# Side-chain swaps in a minibinder for fungal acyl carrier protein

The target is a fungal acyl carrier protein.

Target sequence: MFRLALRAAPRYVRPVAVPRAMAVRAYSAASLTKEDVTSRVLDVLKSFEKVDASKLAPTSEFTADLGLDSLDAVEVVMAIEEEFAIEIPDAEADAIDSVDKAIEYVIKTPEAH

Starting binder sequence: ESYRQRERRERVERGKRALRRYMPALAAKRRVALRLGASARLLRDIQALFDEINEAYKRATPDTPDAEIERLAERVRRLLAAQ

Backbone model:
């Protein structure tokens, strides 16, 4: 009796009526464009207070060009995972030390959206 | 690849996974601590512990003592519980 109520509550997933055009594009488009991924990755980097937007480019290295330390780099990769709704395995995450490597990983990741 | 070589490689991978799992947690703790205006002492402790774990991760070998990993783990647990 009460077990059903416990299971149904905090499901935070709800069938929200998503606008049909948006839902179709989000699901039926199997891949992201390089342009969209680039723009979104740059926006993620811009959210970091240490990052000077004038030094931010697709070729920028997190440490050498943007001055991010190792802990900052972990945060950047976590923010990329959140932005694109993916999980990046630790070995792959450790290799992402620049903007273009983050873009490349996302582009080749099928579940990214 | 011999049995001994594979066993050594697997030990290295286990040690690295154990150390690596703390890095996102420490990053998240620092983010929250900055938002809450935490003391300079807490921020330094987070950074120092992260740096120790990162160095141990880079140097992990099959000979890395389990006690070293456990000592770091206990420090992480204590720090994550701090307010």
């Amino acid at each position: 009796m009460f077990r059903l109520a416990l299971r149904a509550a905090p499901r935070y997933v709800r069938p929200v009526a998503v606008p049909r055009a948006m839902a179709v594009r989000a699901y039926s488009a199997a891949s992201l464009t390089k342009e969209d991924v680039t723009s979104r990755v740059l926006d993620v980097l811009k959210s970091f207070e240490k990052v000077d937007a004038s030094k931010l480019a697709p070729t920028s290295e997190f440490t050498a060009d943007l001055g991010l330390d190792s802990l900052d780099a972990v945060e950047v990769v976590m923010a990329i995972e959140e932005e694109f709704a993916i999980e990046i395995p630790d070995a792959e995450a450790d290799a992402i030390d620049s903007v273009d490597k983050a873009i490349e990983y996302v582009i080749k990741t099928p579940e990214a959206h | 690849e011999s049995y001994r070589q594979r066993e050594r490689r697997e030990r290295v991978e286990r040690g690295k996974r154990a150390l690596r799992r703390y890095m996102p947690a420490l990053a998240a703790k620092r983010r929250v601590a900055l938002r809450l205006g935490a003391s300079a002492r807490l921020l330094r402790d987070i950074q120092a512990l992260f740096d120790e774990i990162n160095e141990a991760y880079k140097r992990a070998t099959p000979d890395t003592p389990d006690a070293e990993i456990e000592r770091l783990a206990e420090r992480v647990r204590r720090l994550l519980a701090a307010q």

All structures and outcomes here are computed predictions rather than measurements, and real binding may differ.

## Step 1: Q47->E/Y57->I

In what direction, if any, would Q47->E/Y57->I in the binder's second helix move predicted binding?

Result: Sharply downward. In the starting design, Q47 grazes target D69 and L71, while Y57 hydrogen-bonds to target D94. The variant has no reliably predicted bound position. Isoleucine cannot make that hydrogen bond, and glutamate brings negative charge near target D69, but this step cannot separate the two effects. The starting sequence remains the working design.

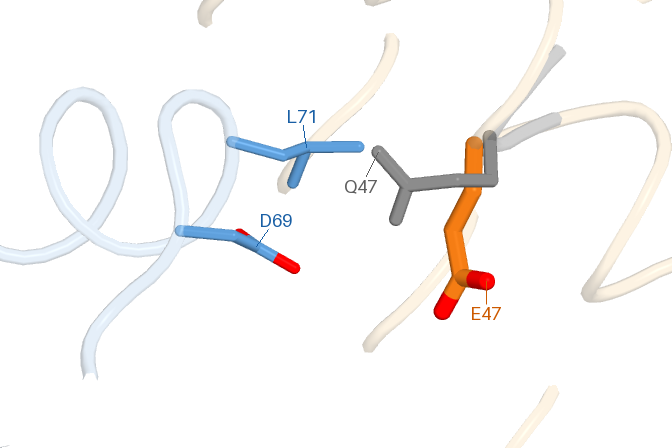
Q47->E laid onto the earlier pose near target D69 and L71, with the old side chain gray, the new one orange and target residues blue. These views use one predicted model apiece and draw its polar contacts as dashes; only those that persist from model to model count as bonds in the text.

## Step 2: F50->L

Is F50->L, in the second helix, predicted to be affinity-enhancing, affinity-reducing or neutral?

Result: Strongly affinity-reducing in the prediction. Binder F50 rests against target S70, L71 and V74, a largely nonpolar patch on a helix. With leucine, no dependable complex emerges. Leucine is still hydrophobic, but it probably cannot cover the patch as the broad aromatic ring does. F50 stays.

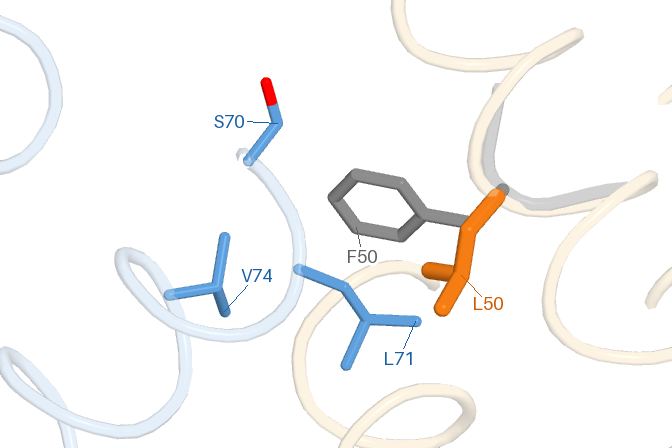
F50->L overlaid on the earlier pose, beside target S70, L71 and V74.

## Step 3: R20->Y

Is R20->Y, in the first helix, expected to enhance or reduce affinity?

Result: Expected to reduce it greatly. Binder R20 lies against target D90 and forms salt bridges with both D90 and D94. The tyrosine variant cannot be placed on the target with confidence, plausibly because a neutral ring cannot replace a positive charge shared between two aspartates. The swap is dropped.

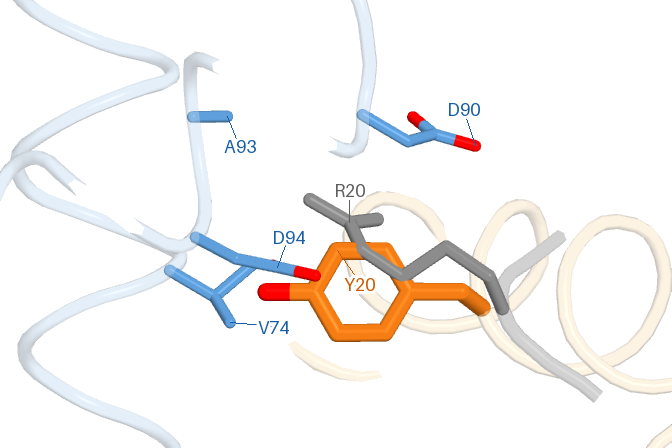
R20->Y laid onto the earlier pose, with target V74, D90, A93 and D94.

## Step 4: F50->I

If you tried F50->I in the binder, what outcome for binding would you anticipate?

Result: A steep predicted decline. The ring's contacts with target S70, L71 and V74 give way to an uncertain binding arrangement. Isoleucine branches closer to the backbone than leucine does, yet both fare badly, which suggests that neither shape makes up for the missing ring. The working design is unchanged.

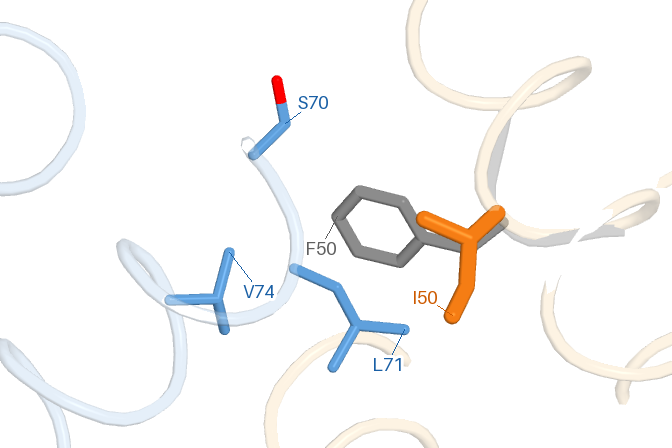
F50->I superimposed on the earlier pose near target S70, L71 and V74.

## Step 5: F50->M

Which way, if at all, would F50->M move modelled binding?

Result: Far downward. Methionine is flexible and might adapt to target S70, L71 and V74, where phenylalanine sits, but it yields no trustworthy pose. With three nonaromatic replacements faring alike, this position appears to need the size and flat face of the ring as well as its hydrophobicity. F50 is kept.

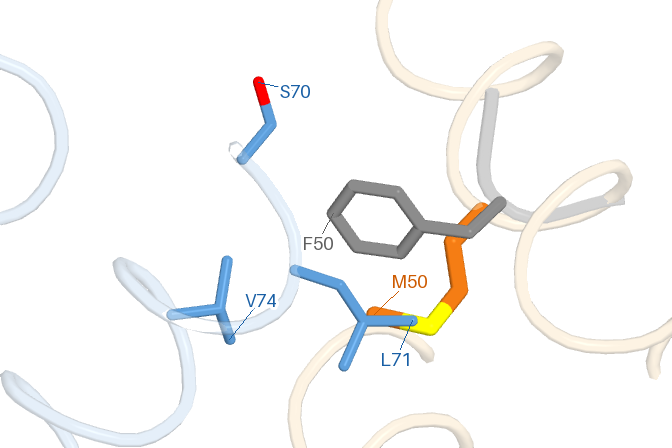
F50->M placed on the earlier pose, alongside target S70, L71 and V74.

## Step 6: A27->R

How would you classify the predicted effect of A27->R in the first helix: affinity-enhancing, affinity-reducing or neutral?

Result: Predicted to be severely affinity-reducing. The methyl group of binder A27 sits against target V74, and with arginine there the complex becomes uncertain. Although the target is acidic nearby, a long, charged side chain probably fits poorly into this close, nonpolar contact. Alanine stays.

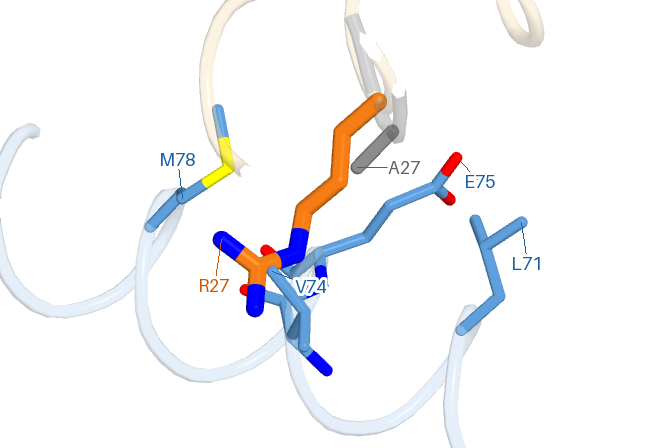
A27->R laid onto the earlier pose among target L71, V74, E75 and M78.

## Step 7: R30->V

Is R30->V, in the first helix, expected to be affinity-enhancing or affinity-reducing?

Result: Expected to be reducing, by a wide margin. Binder R30 does two jobs, leaning on target L71 and forming salt bridges with target D72 and E75. The valine variant has no convincing placement. Valine offers nonpolar surface but lacks arginine's reach and charge, which likely explains the drop. R30 is retained.

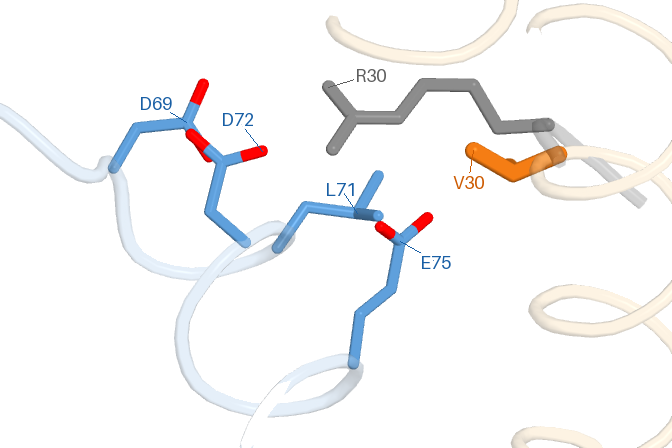
R30->V overlaid on the earlier pose, with target D69, L71, D72 and E75.

## Step 8: A27->S

What would you anticipate for binding if you tried A27->S?

Result: A large predicted decline. Alanine nestles against target V74, whereas serine leaves the bound position in doubt. Serine adds only a hydroxyl, but that group is costly to bury without a partner, and serine favors helices less. Together with the arginine result, this suggests that the position needs to be both small and nonpolar. The swap is set aside.

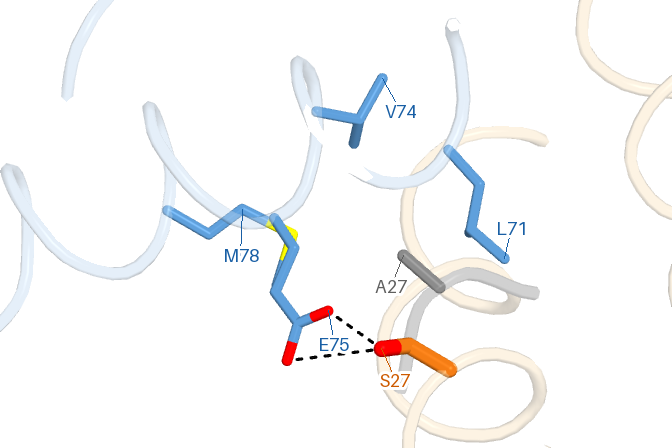
A27->S with target L71, V74, E75 and M78.

## Step 9: R30->W

In what direction, if any, would R30->W shift computed binding?

Result: Steeply downward. Tryptophan has ample surface to offer target L71, but it cannot reproduce arginine's salt bridges to target D72 and E75, and no reliable complex is predicted. Since both a small and a large neutral residue fare poorly, positive charge is probably important here. The working design keeps R30.

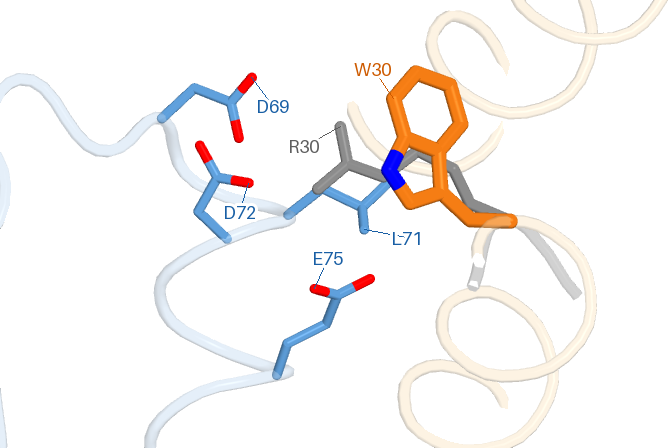
R30->W superimposed on the earlier pose near target D69, L71, D72 and E75.

## Step 10: P24->Y

Would you class P24->Y, in the first helix, as enhancing, reducing or neutral for predicted affinity?

Result: Predicted to be affinity-enhancing. Binder P24 touches target M78. With tyrosine the binder repositions, Y24 meets target V74, and binder Q47 settles against target L71. The gain may come from this new packing or from removing proline, which interrupts a helix's backbone hydrogen bonding. P24->Y enters the working design.

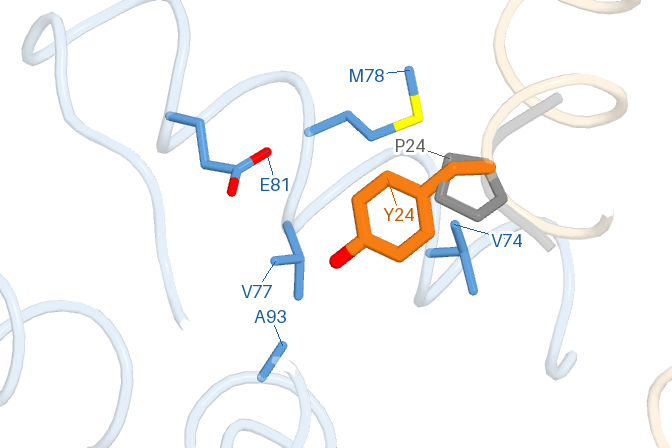
P24->Y with target V74, V77, M78, E81 and A93.

## Step 11: R21->E/R31->I

Is R21->E/R31->I, a pair of swaps in the first helix, expected to enhance or reduce affinity?

Result: Expected to enhance it. Binder position 21 makes no consistent target contact with either side chain. Binder R31 lies against target E75 and forms a salt bridge with target E82; I31 keeps the first contact and loses the second as the pose changes.

These contacts do not explain the gain, and neither swap can be credited alone. Both join Y24 in the working design.

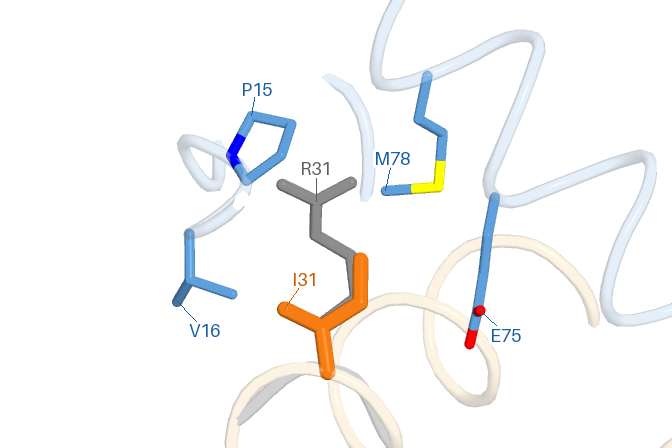
R31->I with the old binder laid onto the new pose, near target P15, V16, E75 and M78.

## Step 12: I53->V

If you tried I53->V in the second helix, what would you expect for binding?

Result: Essentially no predicted change. Neither residue holds a steady contact with the target. The pose moves, but trimming one carbon from a side chain outside the contact surface seems to matter little. The working design keeps I53.

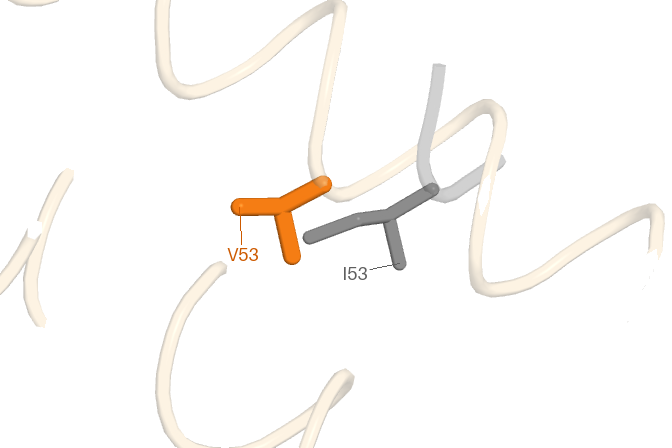
I53->V, with no target residue close enough to be drawn.

## Step 13: A28->E

Which way, if any, would A28->E in the first helix move predicted binding?

Result: Neither way; it stays about level. Binder A28 only brushes target M78. In the altered pose, E28 rests against A5, near the start of the target chain, with no evident benefit. Position 28 seems more tolerant than its neighbor A27, but the swap is not carried forward.

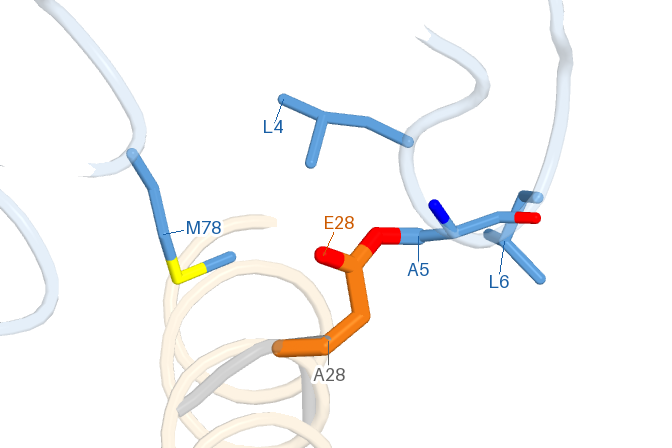
A28->E with the old binder laid onto the new pose, beside target L4, A5, L6 and M78.

## Step 14: Y24->E

Does the prediction make Y24->E affinity-enhancing, affinity-reducing or neutral?

Result: Affinity-enhancing, as modelled. In the working design, Y24 contacts target V74 and M78. E24 keeps the M78 contact but brings its negative charge close to target D90. As the pose adjusts, binder Y57 gains packing against target D94, while binder R20 loses its salt bridge to target D90.

The charge changes look unfavorable, so the contacts explain the gain only in part. Two very different residues both improve on proline here, suggesting that backbone geometry and overall seating may matter more than one particular side-chain contact. E24 joins E21 and I31 in the working design.

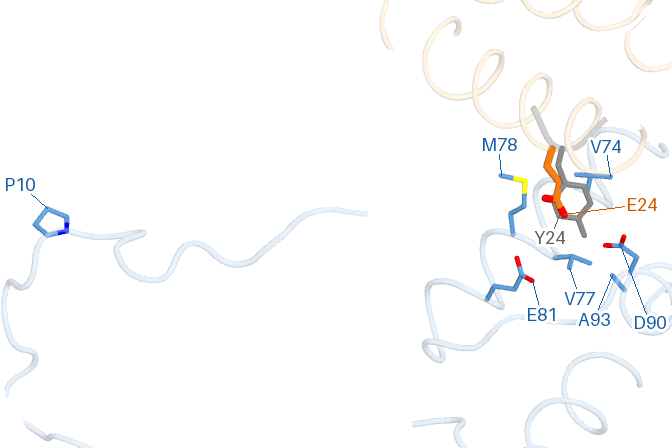
Y24->E with nearby target residues including V74, M78, E81 and D90.

## Step 15: Y57->D

Is Y57->D, in the second helix, expected to raise or lower affinity?

Result: Expected to lower it greatly. Binder Y57 both hydrogen-bonds to target D94 and presses against it. D57 makes no lasting target contact, and in the shifted pose binder E24 also comes away from target M78. Aspartate is probably too short to reach across, and its charge would repel target D94. Y57 stays.

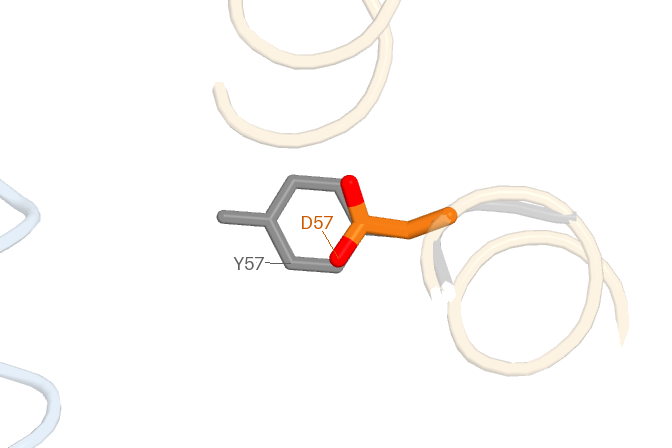
Y57->D with the old binder laid onto the new pose and no target residue near enough to be drawn.

## Step 16: Q47->E

If you tried Q47->E on its own, what outcome for binding would you anticipate?

Result: A predicted decline. Binder Q47 lightly touches target D69 and L71; after a change in pose, E47 skims only L71. The two side chains are similar in size, so repulsion from target D69 is a reasonable explanation. This swap may also have contributed to the larger drop in step 1, although the surrounding sequence differs. Q47 is kept.

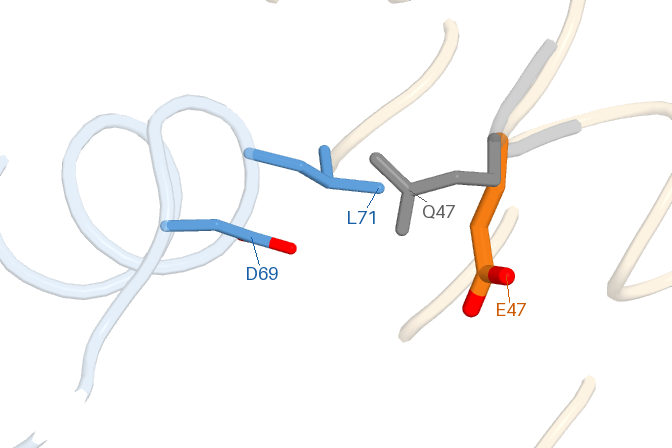
Q47->E beside target D69 and L71.

## What this target wants from a binder

The best design in the series comes from step 14 and differs from the start by R21->E/P24->E/R31->I. Its predicted binding is far better than that of the starting design, and its interface is modelled with confidence.

Final binder sequence: ESYRQRERRERVERGKRALREYMEALAAKRIVALRLGASARLLRDIQALFDEINEAYKRATPDTPDAEIERLAERVRRLLAAQ

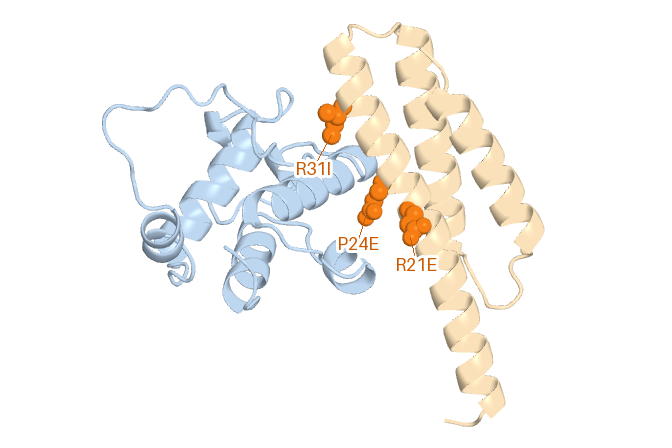
The whole final complex, with the target pale blue, the binder pale orange and the side chains that differ from the start as orange spheres.

The predictions favor a closely fitted nonpolar center: an aromatic ring at binder F50 over target S70, L71 and V74, and a small methyl group at binder A27 against target V74. Around it, they favor long side chains that complement the target's acids. Binder R30 pairs with target D72 and E75, binder R20 rests on target D90 and pairs with D94, and binder Y57 offers target D94 both packing and a hydrogen bond. Binder N54 also hydrogen-bonds to target S70, though no swap tests its importance.

At binder position 24, next to target M78, the predictions prefer glutamate to tyrosine and tyrosine to proline. Binder E21 and I31 are supported only as a pair, while the swaps tried at positions 28 and 53 make little difference.

The binder changes that the predictions disfavor are nonaromatic replacements for F50, bulk or polarity at A27, loss of positive charge at R20 or R30, and acidic side chains at positions 47 and 57, which face the target's own aspartates.